# Fitting a nanobody to a PIN domain-containing protein

A surface that mixes charged loops with partly hydrophobic strands poses a chemical problem: a binder must cover the nonpolar groups while compensating the polar ones for the water they lose. Here that surface belongs to a bacterial PIN domain-containing protein, and the binder is a nanobody with three binding loops, CDR1, CDR2 and CDR3.

Target sequence: MSRHALVLDANILVRAVLGQRVFKLLDAHYRTTAFFAPDDAFADAAKYLPALFARRGLDWAAGANVLARLPALIQCVEESVYGEFEIQARQRIRDVRDWPVLASALALDCPVWTEDQDFFGSGVATWTTSTVTMYLTDTAK

Starting nanobody: QVQLVESGGALVQPGGSLRLSCAASGFAVRNFMSRWYRQAPGKEREWVAGMGISSHNTSYEDSVKGRFTISRDDARNTVYLQMNSLKPEDTAVYYCNVIGTFSYWGQGTQVTVSS

A model of the two together, with the target as the first chain:
């Protein structure tokens, strides 16, 4: 069977920690789909989550445990891999902060899982959480 | 410890065939793009063939298309290059490269096509 690949943005990592839907999709599919995120996206998630948990009155110790488990499901892409695509990525995306995610997808020749419409027109296929199951279950041979 | 070890390079007559192997350890090749490059004496390294993380996504340099086939055996953690209808201009050191969470290169295997 063909193995799919998918790059996640930081918001998807955050959703995987905050809720169940994204995490369950990752856990159900990580053996048949290679999930990736740039190191920048992991850093962003780690930066924003404690304050977000505090604002919502949630237990950060529990959230930190989930965040620590994400690398077992999502593989971290080093800057040395995606950095070669910085110029091309910056030229294609409206929100320049998203360039590491787009650059990772360009380097790995795969789609992006994101809720962000800024990836439209970037030349890379995009999947939202509501549509990503179609990609994850596509076993056409 | 990450390793990529190419093997299968040999001296072969024009029209012959070889299969190169790129055995990986320390990571799973199914999570990486794979590429073969070659470098002839006095020339720059050039791309020959590539495979996406999905193994059905393959591509080839024009001069080898139809003659070379890249493939992957996930159970053996090995990438292959099947080379058929070999020509003297295919003479080079062949390198395996993987790209995923990191990028890594093998040390190369010599292919010589000569009568």
């Amino acid at each position: 069977m063909s193995r799919h690949a998918l790059v996640l943005d930081a918001n998807i990592l955050v959703r995987a920690v905050l809720g169940q839907r994204v995490f369950k999709l990752l856990d159900a599919h990580y053996r048949t789909t290679a999930f990736f995120a740039p190191d920048d996206a992991f850093a962003d998630a780690a930066k924003y989550l404690p304050a977000l948990f505090a604002r919502r009155g949630l237990d950060w110790a529990a959230g930190a445990n989930v965040l620590a488990r994400l690398p077992a499901l999502i593989q971290c892409v080093e800057e040395s891999v995606y950095g070669e695509f910085e110029i091309q990525a910056r030229q294609r995306i409206r929100d320049v902060r998203d360039w590491p995610v787009l650059a990772s997808a360009l380097a790995l020749d795969c789609p992006v899982w994101t809720e962000d419409q800024d990836f439209f027109g970037s030349g890379v296929a995009t999947w939202t959480t509501s549509t990503v199951t179609m990609y994850l279950t596509d076993t056409a041979k | 410890q990450v390793q990529l070890v190419e093997s299968g390079g040999a001296l072969v007559q024009p029209g012959g065939s070889l299969r190169l192997s790129c055995a990986a350890s320390g990571f799973a090749v199914r999570n990486f793009m794979s590429r073969w490059y070659r470098q002839a004496p006095g020339k720059e390294r050039e791309w020959v063939a590539g495979m996406g993380i999905s193994s059905h996504n393959t591509s080839y340099e024009d001069s080898v298309k139809g003659r070379f086939t890249i493939s992957r055996d996930d159970a053996r953690n090995t990438v292959y290059l099947q080379m058929n209808s070999l020509k003297p201009e295919d003479t080079a050191v062949y390198y395996c490269n993987v790209i995923g969470t990191f990028s890594y290169w093998g040390q190369g295997t010599q292919v010589t096509v000569s009568s």

Each variant makes one swap in the template, meaning the best design so far. Numbering runs sequentially along each chain and follows no antibody scheme. Every structure and every reported effect is a computational estimate, not a measurement.

## 1. F102I

What happens when F102I replaces an aromatic ring in CDR3 with a branched chain?

Prediction: The swap is computed to be unfavorable, so Phe102 stays. Isoleucine remains hydrophobic but lacks the flat face. Neither the starting design nor this variant can be placed reliably on the target, so contacts cannot explain the result.

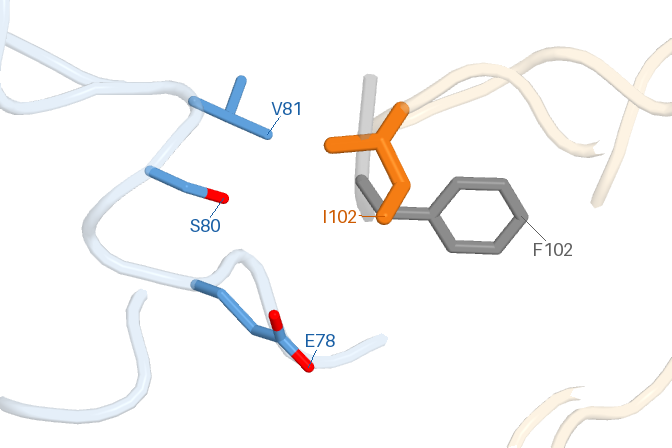
F102I with target Glu78, Ser80 and Val81; close-ups show the old side chain in gray, the new one in orange and target residues in blue. Dashes in these pictures mark polar contacts in a single prediction; some don't hold up in repeat predictions, and the text doesn't count them.

## 2. T101I

How does T101I, which trades a CDR3 hydroxyl for more hydrocarbon, compare?

Prediction: It is inferior by the score. Isoleucine is larger than threonine and cannot hydrogen-bond through its side chain, but with both binding modes uncertain, the cause remains open.

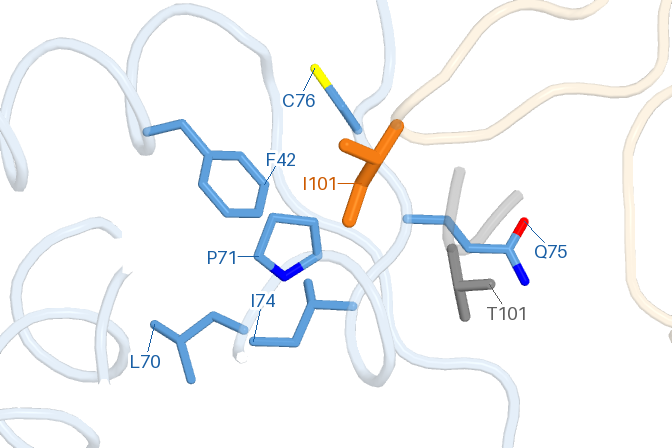
T101I near target Ile74, Gln75 and Cys76, with the template overlaid on the variant's pose.

## 3. I99M

What does a flexible methionine do in CDR3, through I99M?

Prediction: Modelled affinity falls. Losing the stiffer, branched isoleucine might loosen the loop, though neither design has dependable contacts to consult.

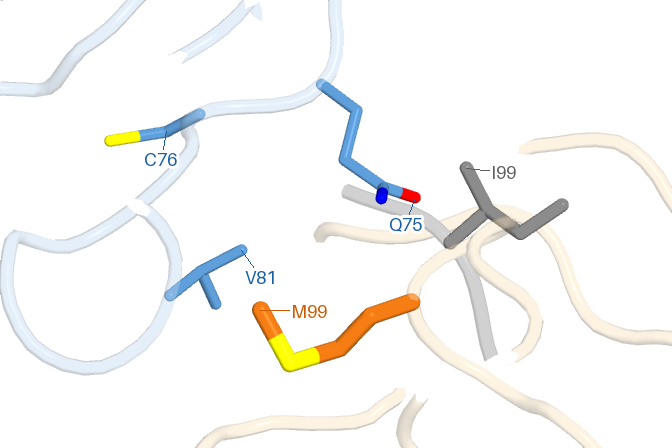
I99M near target Gln75, Cys76 and Val81, with the template overlaid on the variant's pose.

## 4. N31Y

How does CDR1 respond when N31Y turns a small amide into a large aromatic group?

Prediction: The change is expected to be harmful. Tyrosine offers more surface and demands more room, but where either residue meets the target is unresolved.

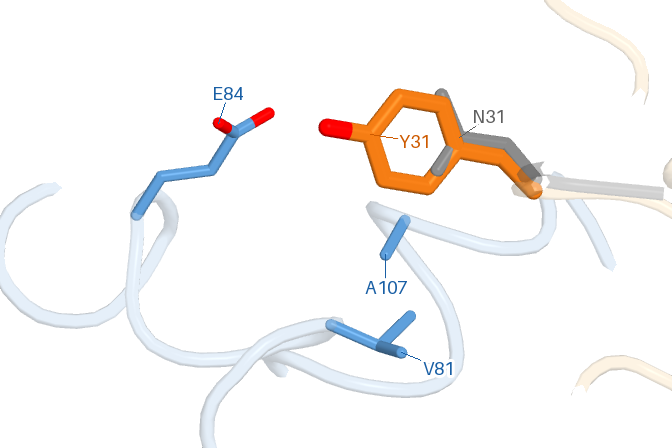
N31Y near target Val81, Glu84 and Ala107, with the template overlaid on the variant's pose.

## 5. M33N

What if M33N makes a CDR1 side chain shorter and polar?

Prediction: Computed affinity drops. Asparagine generally costs more to bury than methionine, which is only a possible reason while both placements are doubtful.

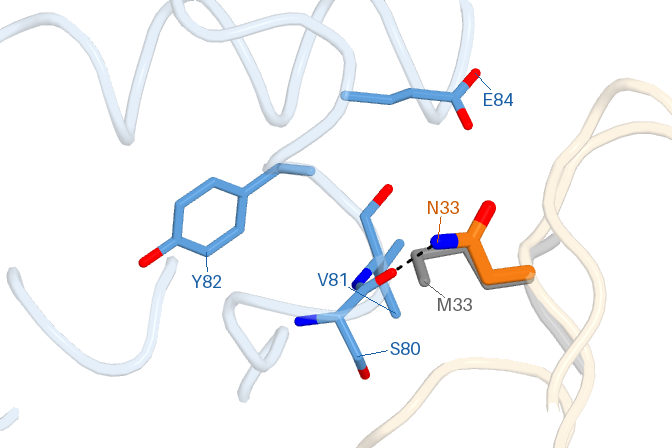
M33N near target Ser80, Val81 and Tyr82, with the template overlaid on the variant's pose.

## 6. G100N

What follows when G100N gives the CDR3 glycine a side chain?

Prediction: The variant is inferior by the score. Glycine may allow a backbone shape the loop prefers, but no trustworthy complex is available to check this.

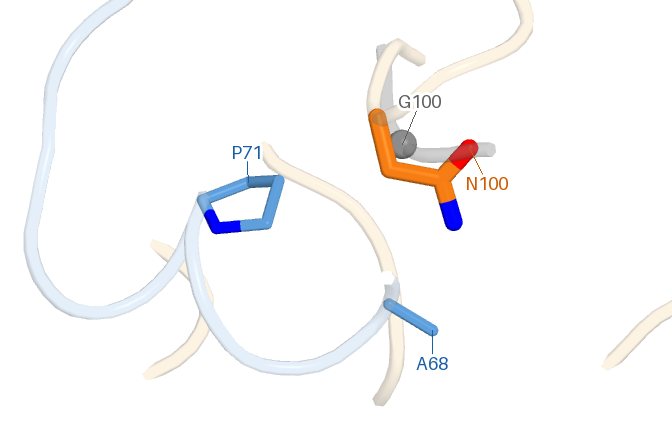
G100N near target Ala68 and Pro71, with the template overlaid on the variant's pose.

## 7. N31L

Back in CDR1, how does the nonpolar swap N31L fare?

Prediction: It is computed to be unfavorable, and the starting design remains the template. Leucine gives up hydrogen bonding at a similar size, though the contacts are again too uncertain to interpret.

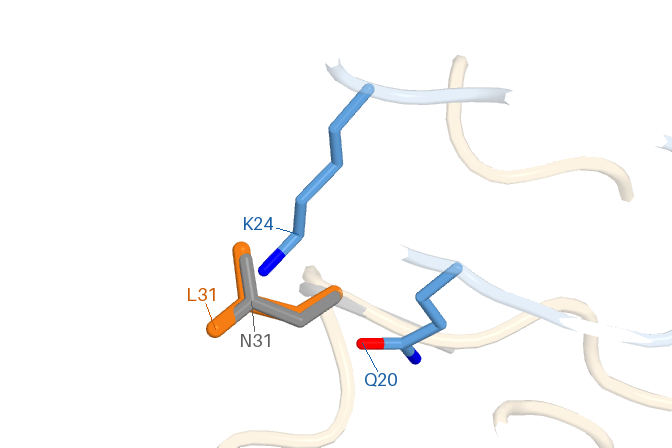
N31L near target Gln20 and Lys24, with the template overlaid on the variant's pose.

## 8. H56L

What does H56L do by replacing a polar ring in CDR2 with leucine?

Prediction: The swap is expected to be helpful, and this variant becomes the template. With His56 the nanobody has no reliable placement; now it has one, with Leu56 resting against Ser2 in the target's N-terminal loop. Leucine may fit there more easily, although this modest contact hardly explains the whole change.

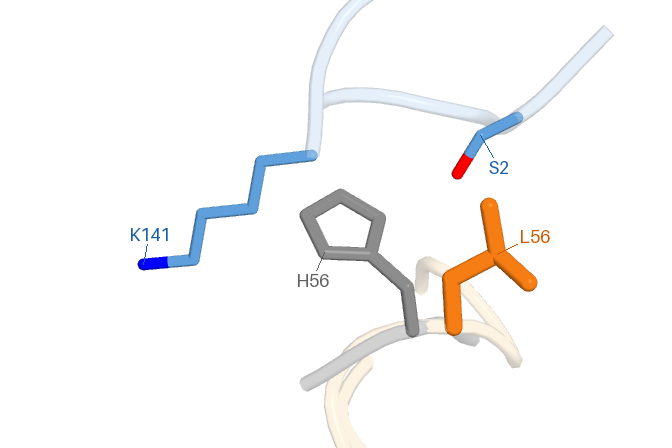
H56L with target Ser2 and Lys141.

## 9. N31K

How does a positive charge in CDR1, from N31K, affect the new template?

Prediction: Modelled affinity falls sharply. In the template, Asn31 hydrogen-bonds to target Arg3 and lies against target Gln75, whereas the lysine variant has no clear binding mode. Repulsion from Arg3 is a plausible cause, along with the loss of a hydrogen-bond acceptor.

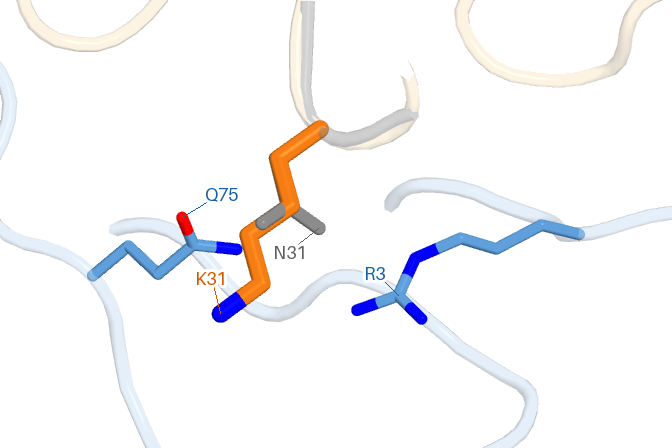
N31K near target Arg3 and Gln75, with the variant overlaid on the template's pose.

## 10. S54T

Does the single methyl group that S54T adds to CDR2 matter?

Prediction: It is computed to be harmful. Ser54 hydrogen-bonds to target Ser2, and its backbone bonds to the backbone of target Arg3. With threonine, the placement becomes uncertain. Because the hydroxyl survives, the likely trouble is a branch that crowds this close pairing.

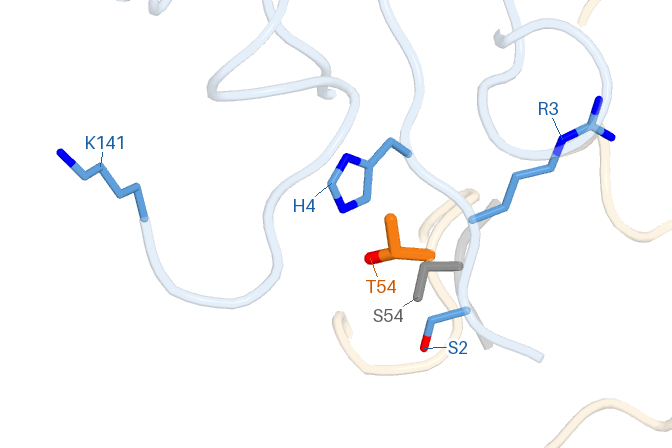
S54T with target Ser2, Arg3, His4 and Lys141.

## 11. N31D

What about a negative charge in CDR1, from N31D?

Prediction: Computed affinity rises, and Asp31 joins Leu56 in the template. The hydrogen bond to target Arg3 becomes a salt bridge, and the packing against target Gln75 is joined by a hydrogen bond. Elsewhere, binder Met33 loses its contact with target Asp109.

This position seems to prefer a compact acceptor, ideally a negative one, which would also fit the results for tyrosine, leucine and lysine.

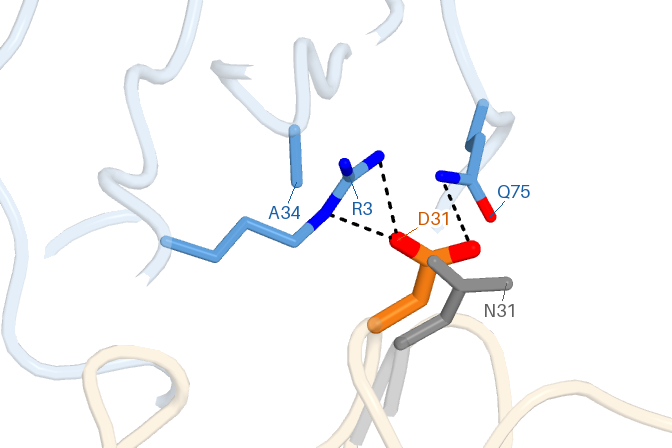
N31D with target Arg3, Ala34 and Gln75.

## 12. I53E

How does another acid fare, placed in CDR2 by I53E?

Prediction: The variant is far inferior by the score. Ile53 nestles against target Arg3, Ala5 and Phe36, while the glutamate variant cannot be positioned with confidence. Despite the nearby arginine, the Ala5 and Phe36 side chains are nonpolar, and burying a carboxylate against them is probably costly.

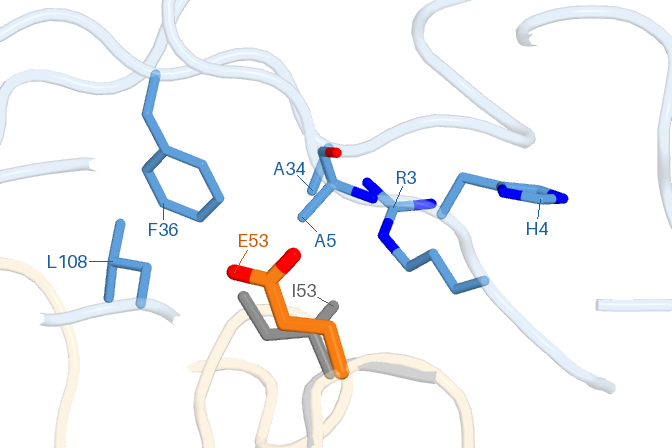
I53E near target Arg3, Ala5 and Phe36, with the variant overlaid on the template's pose.

## 13. R30S

What happens when R30S replaces a CDR1 arginine with a small, neutral residue?

Prediction: The swap is computed to be unfavorable. Binder Arg30 lies against target Arg3 despite their like charges, whereas Ser30 only grazes it. The lost packing apparently outweighs any relief from repulsion, so charge alone is an incomplete guide.

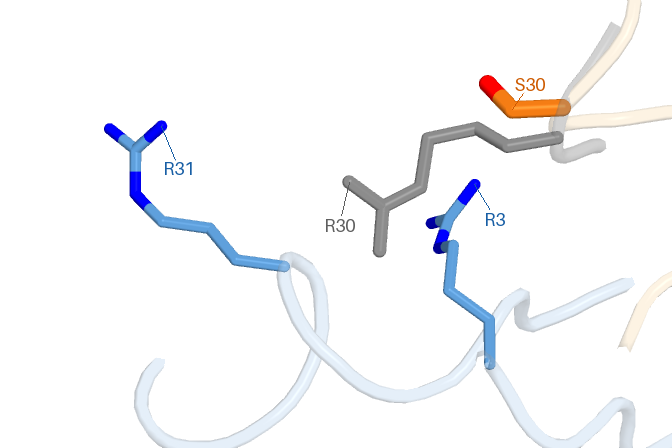
R30S with target Arg3 and Arg31.

## 14. T101W

What does a bulky indole do in CDR3, through T101W?

Prediction: It is expected to be very harmful. Thr101 sits against the target's strand residues Phe36, Gln75 and Cys76 and forms a backbone-to-backbone hydrogen bond with target Glu78. Tryptophan leaves no dependable binding mode, perhaps because its bulk holds the backbones apart.

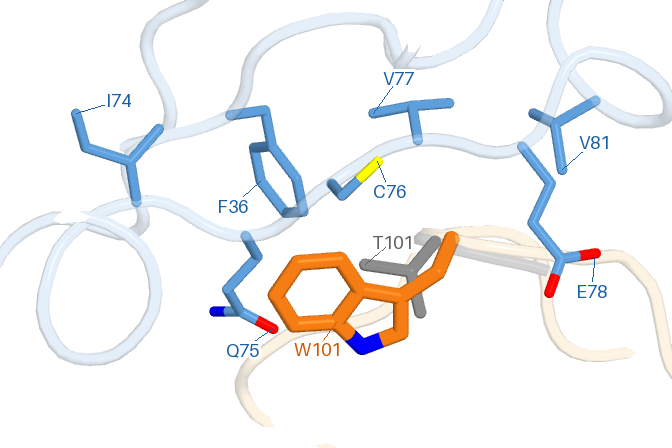
T101W near target Phe36, Gln75, Cys76 and Glu78, with the variant overlaid on the template's pose.

## 15. F102V

How much does shrinking the neighboring CDR3 residue with F102V matter?

Prediction: Modelled affinity falls steeply. Phe102 only brushes target Glu78 and Val81, yet with valine the complex is no longer well defined. Such light contacts do not explain so large a loss. Since isoleucine also ranks lower here, the ring may help shape CDR3.

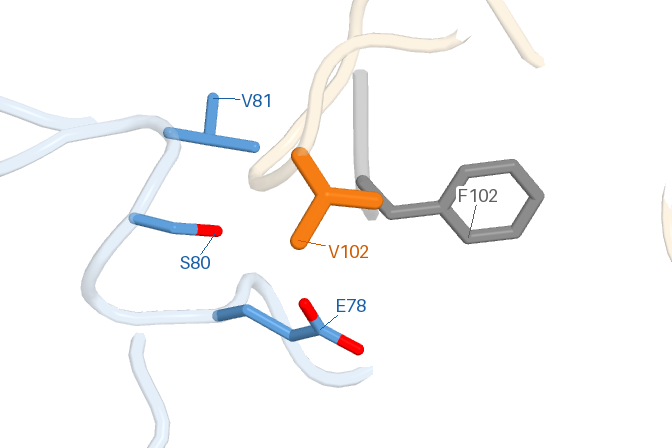
F102V near target Glu78, Ser80 and Val81, with the variant overlaid on the template's pose.

## 16. T101S

What follows when T101S removes a methyl group from CDR3?

Prediction: The variant is superior by the score and becomes the template. Ser101 keeps the backbone hydrogen bond to target Glu78 but gives up threonine's packing on target Phe36, Gln75 and Cys76. Those losses do not explain a gain. With the larger isoleucine and tryptophan both disfavored, one inference is that a small residue lets the backbones pair with less strain.

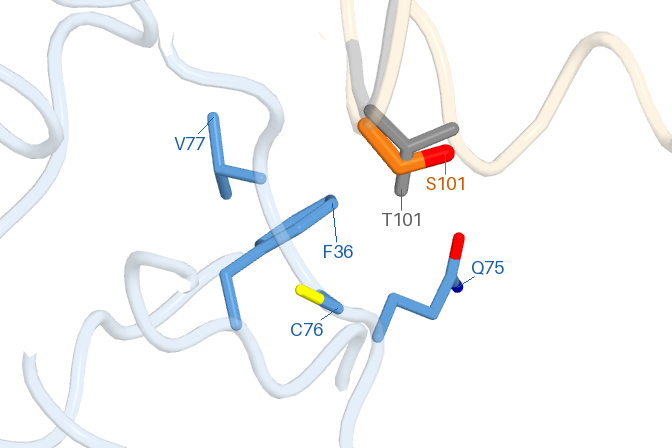
T101S with target Phe36, Gln75, Cys76 and Val77.

## What this target wants from a binder

The top-ranked design carries H56L, N31D and T101S. It is far superior to the start by the score, and its interface is predicted with moderate confidence.

Final nanobody: QVQLVESGGALVQPGGSLRLSCAASGFAVRDFMSRWYRQAPGKEREWVAGMGISSLNTSYEDSVKGRFTISRDDARNTVYLQMNSLKPEDTAVYYCNVIGSFSYWGQGTQVTVSS

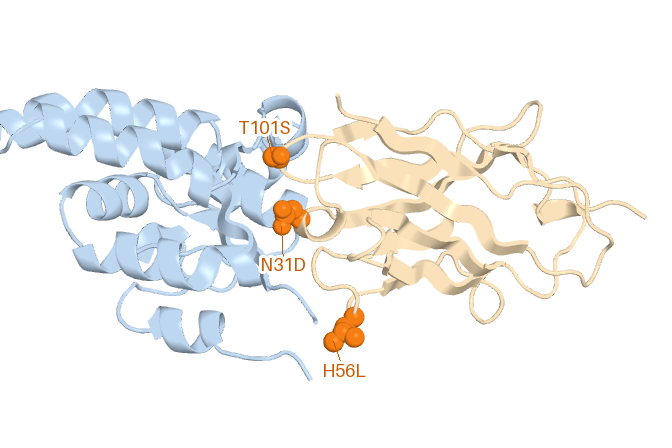
The final complex, with the target in pale blue, the binder in pale orange and the changed side chains Asp31, Leu56 and Ser101 as orange spheres.

The predictions favor a binder that surrounds target Arg3. A short acid at binder position 31 supplies the salt bridge, Arg30 adds packing, and the unbranched Ser54 pairs with the target backbone. Hydrophobic Ile53 extends this patch onto target Ala5 and Phe36, while Met33 rests on target Leu108. Leucine is favored over histidine at binder position 56, although it is not among the main final contacts.

In CDR3, the predictions favor a small Ser101 whose backbone bonds to target Glu78, beside an aromatic Phe102 that packs against the same residue in the final model. Ile99 and Gly100 each outrank the one alternative tried, for uncertain reasons.

On the binder, the predictions argue against lysine, leucine or tyrosine at 31, an acid at 53, extra bulk at 54 or 101, and the smaller replacements tried at 30, 33 and 102.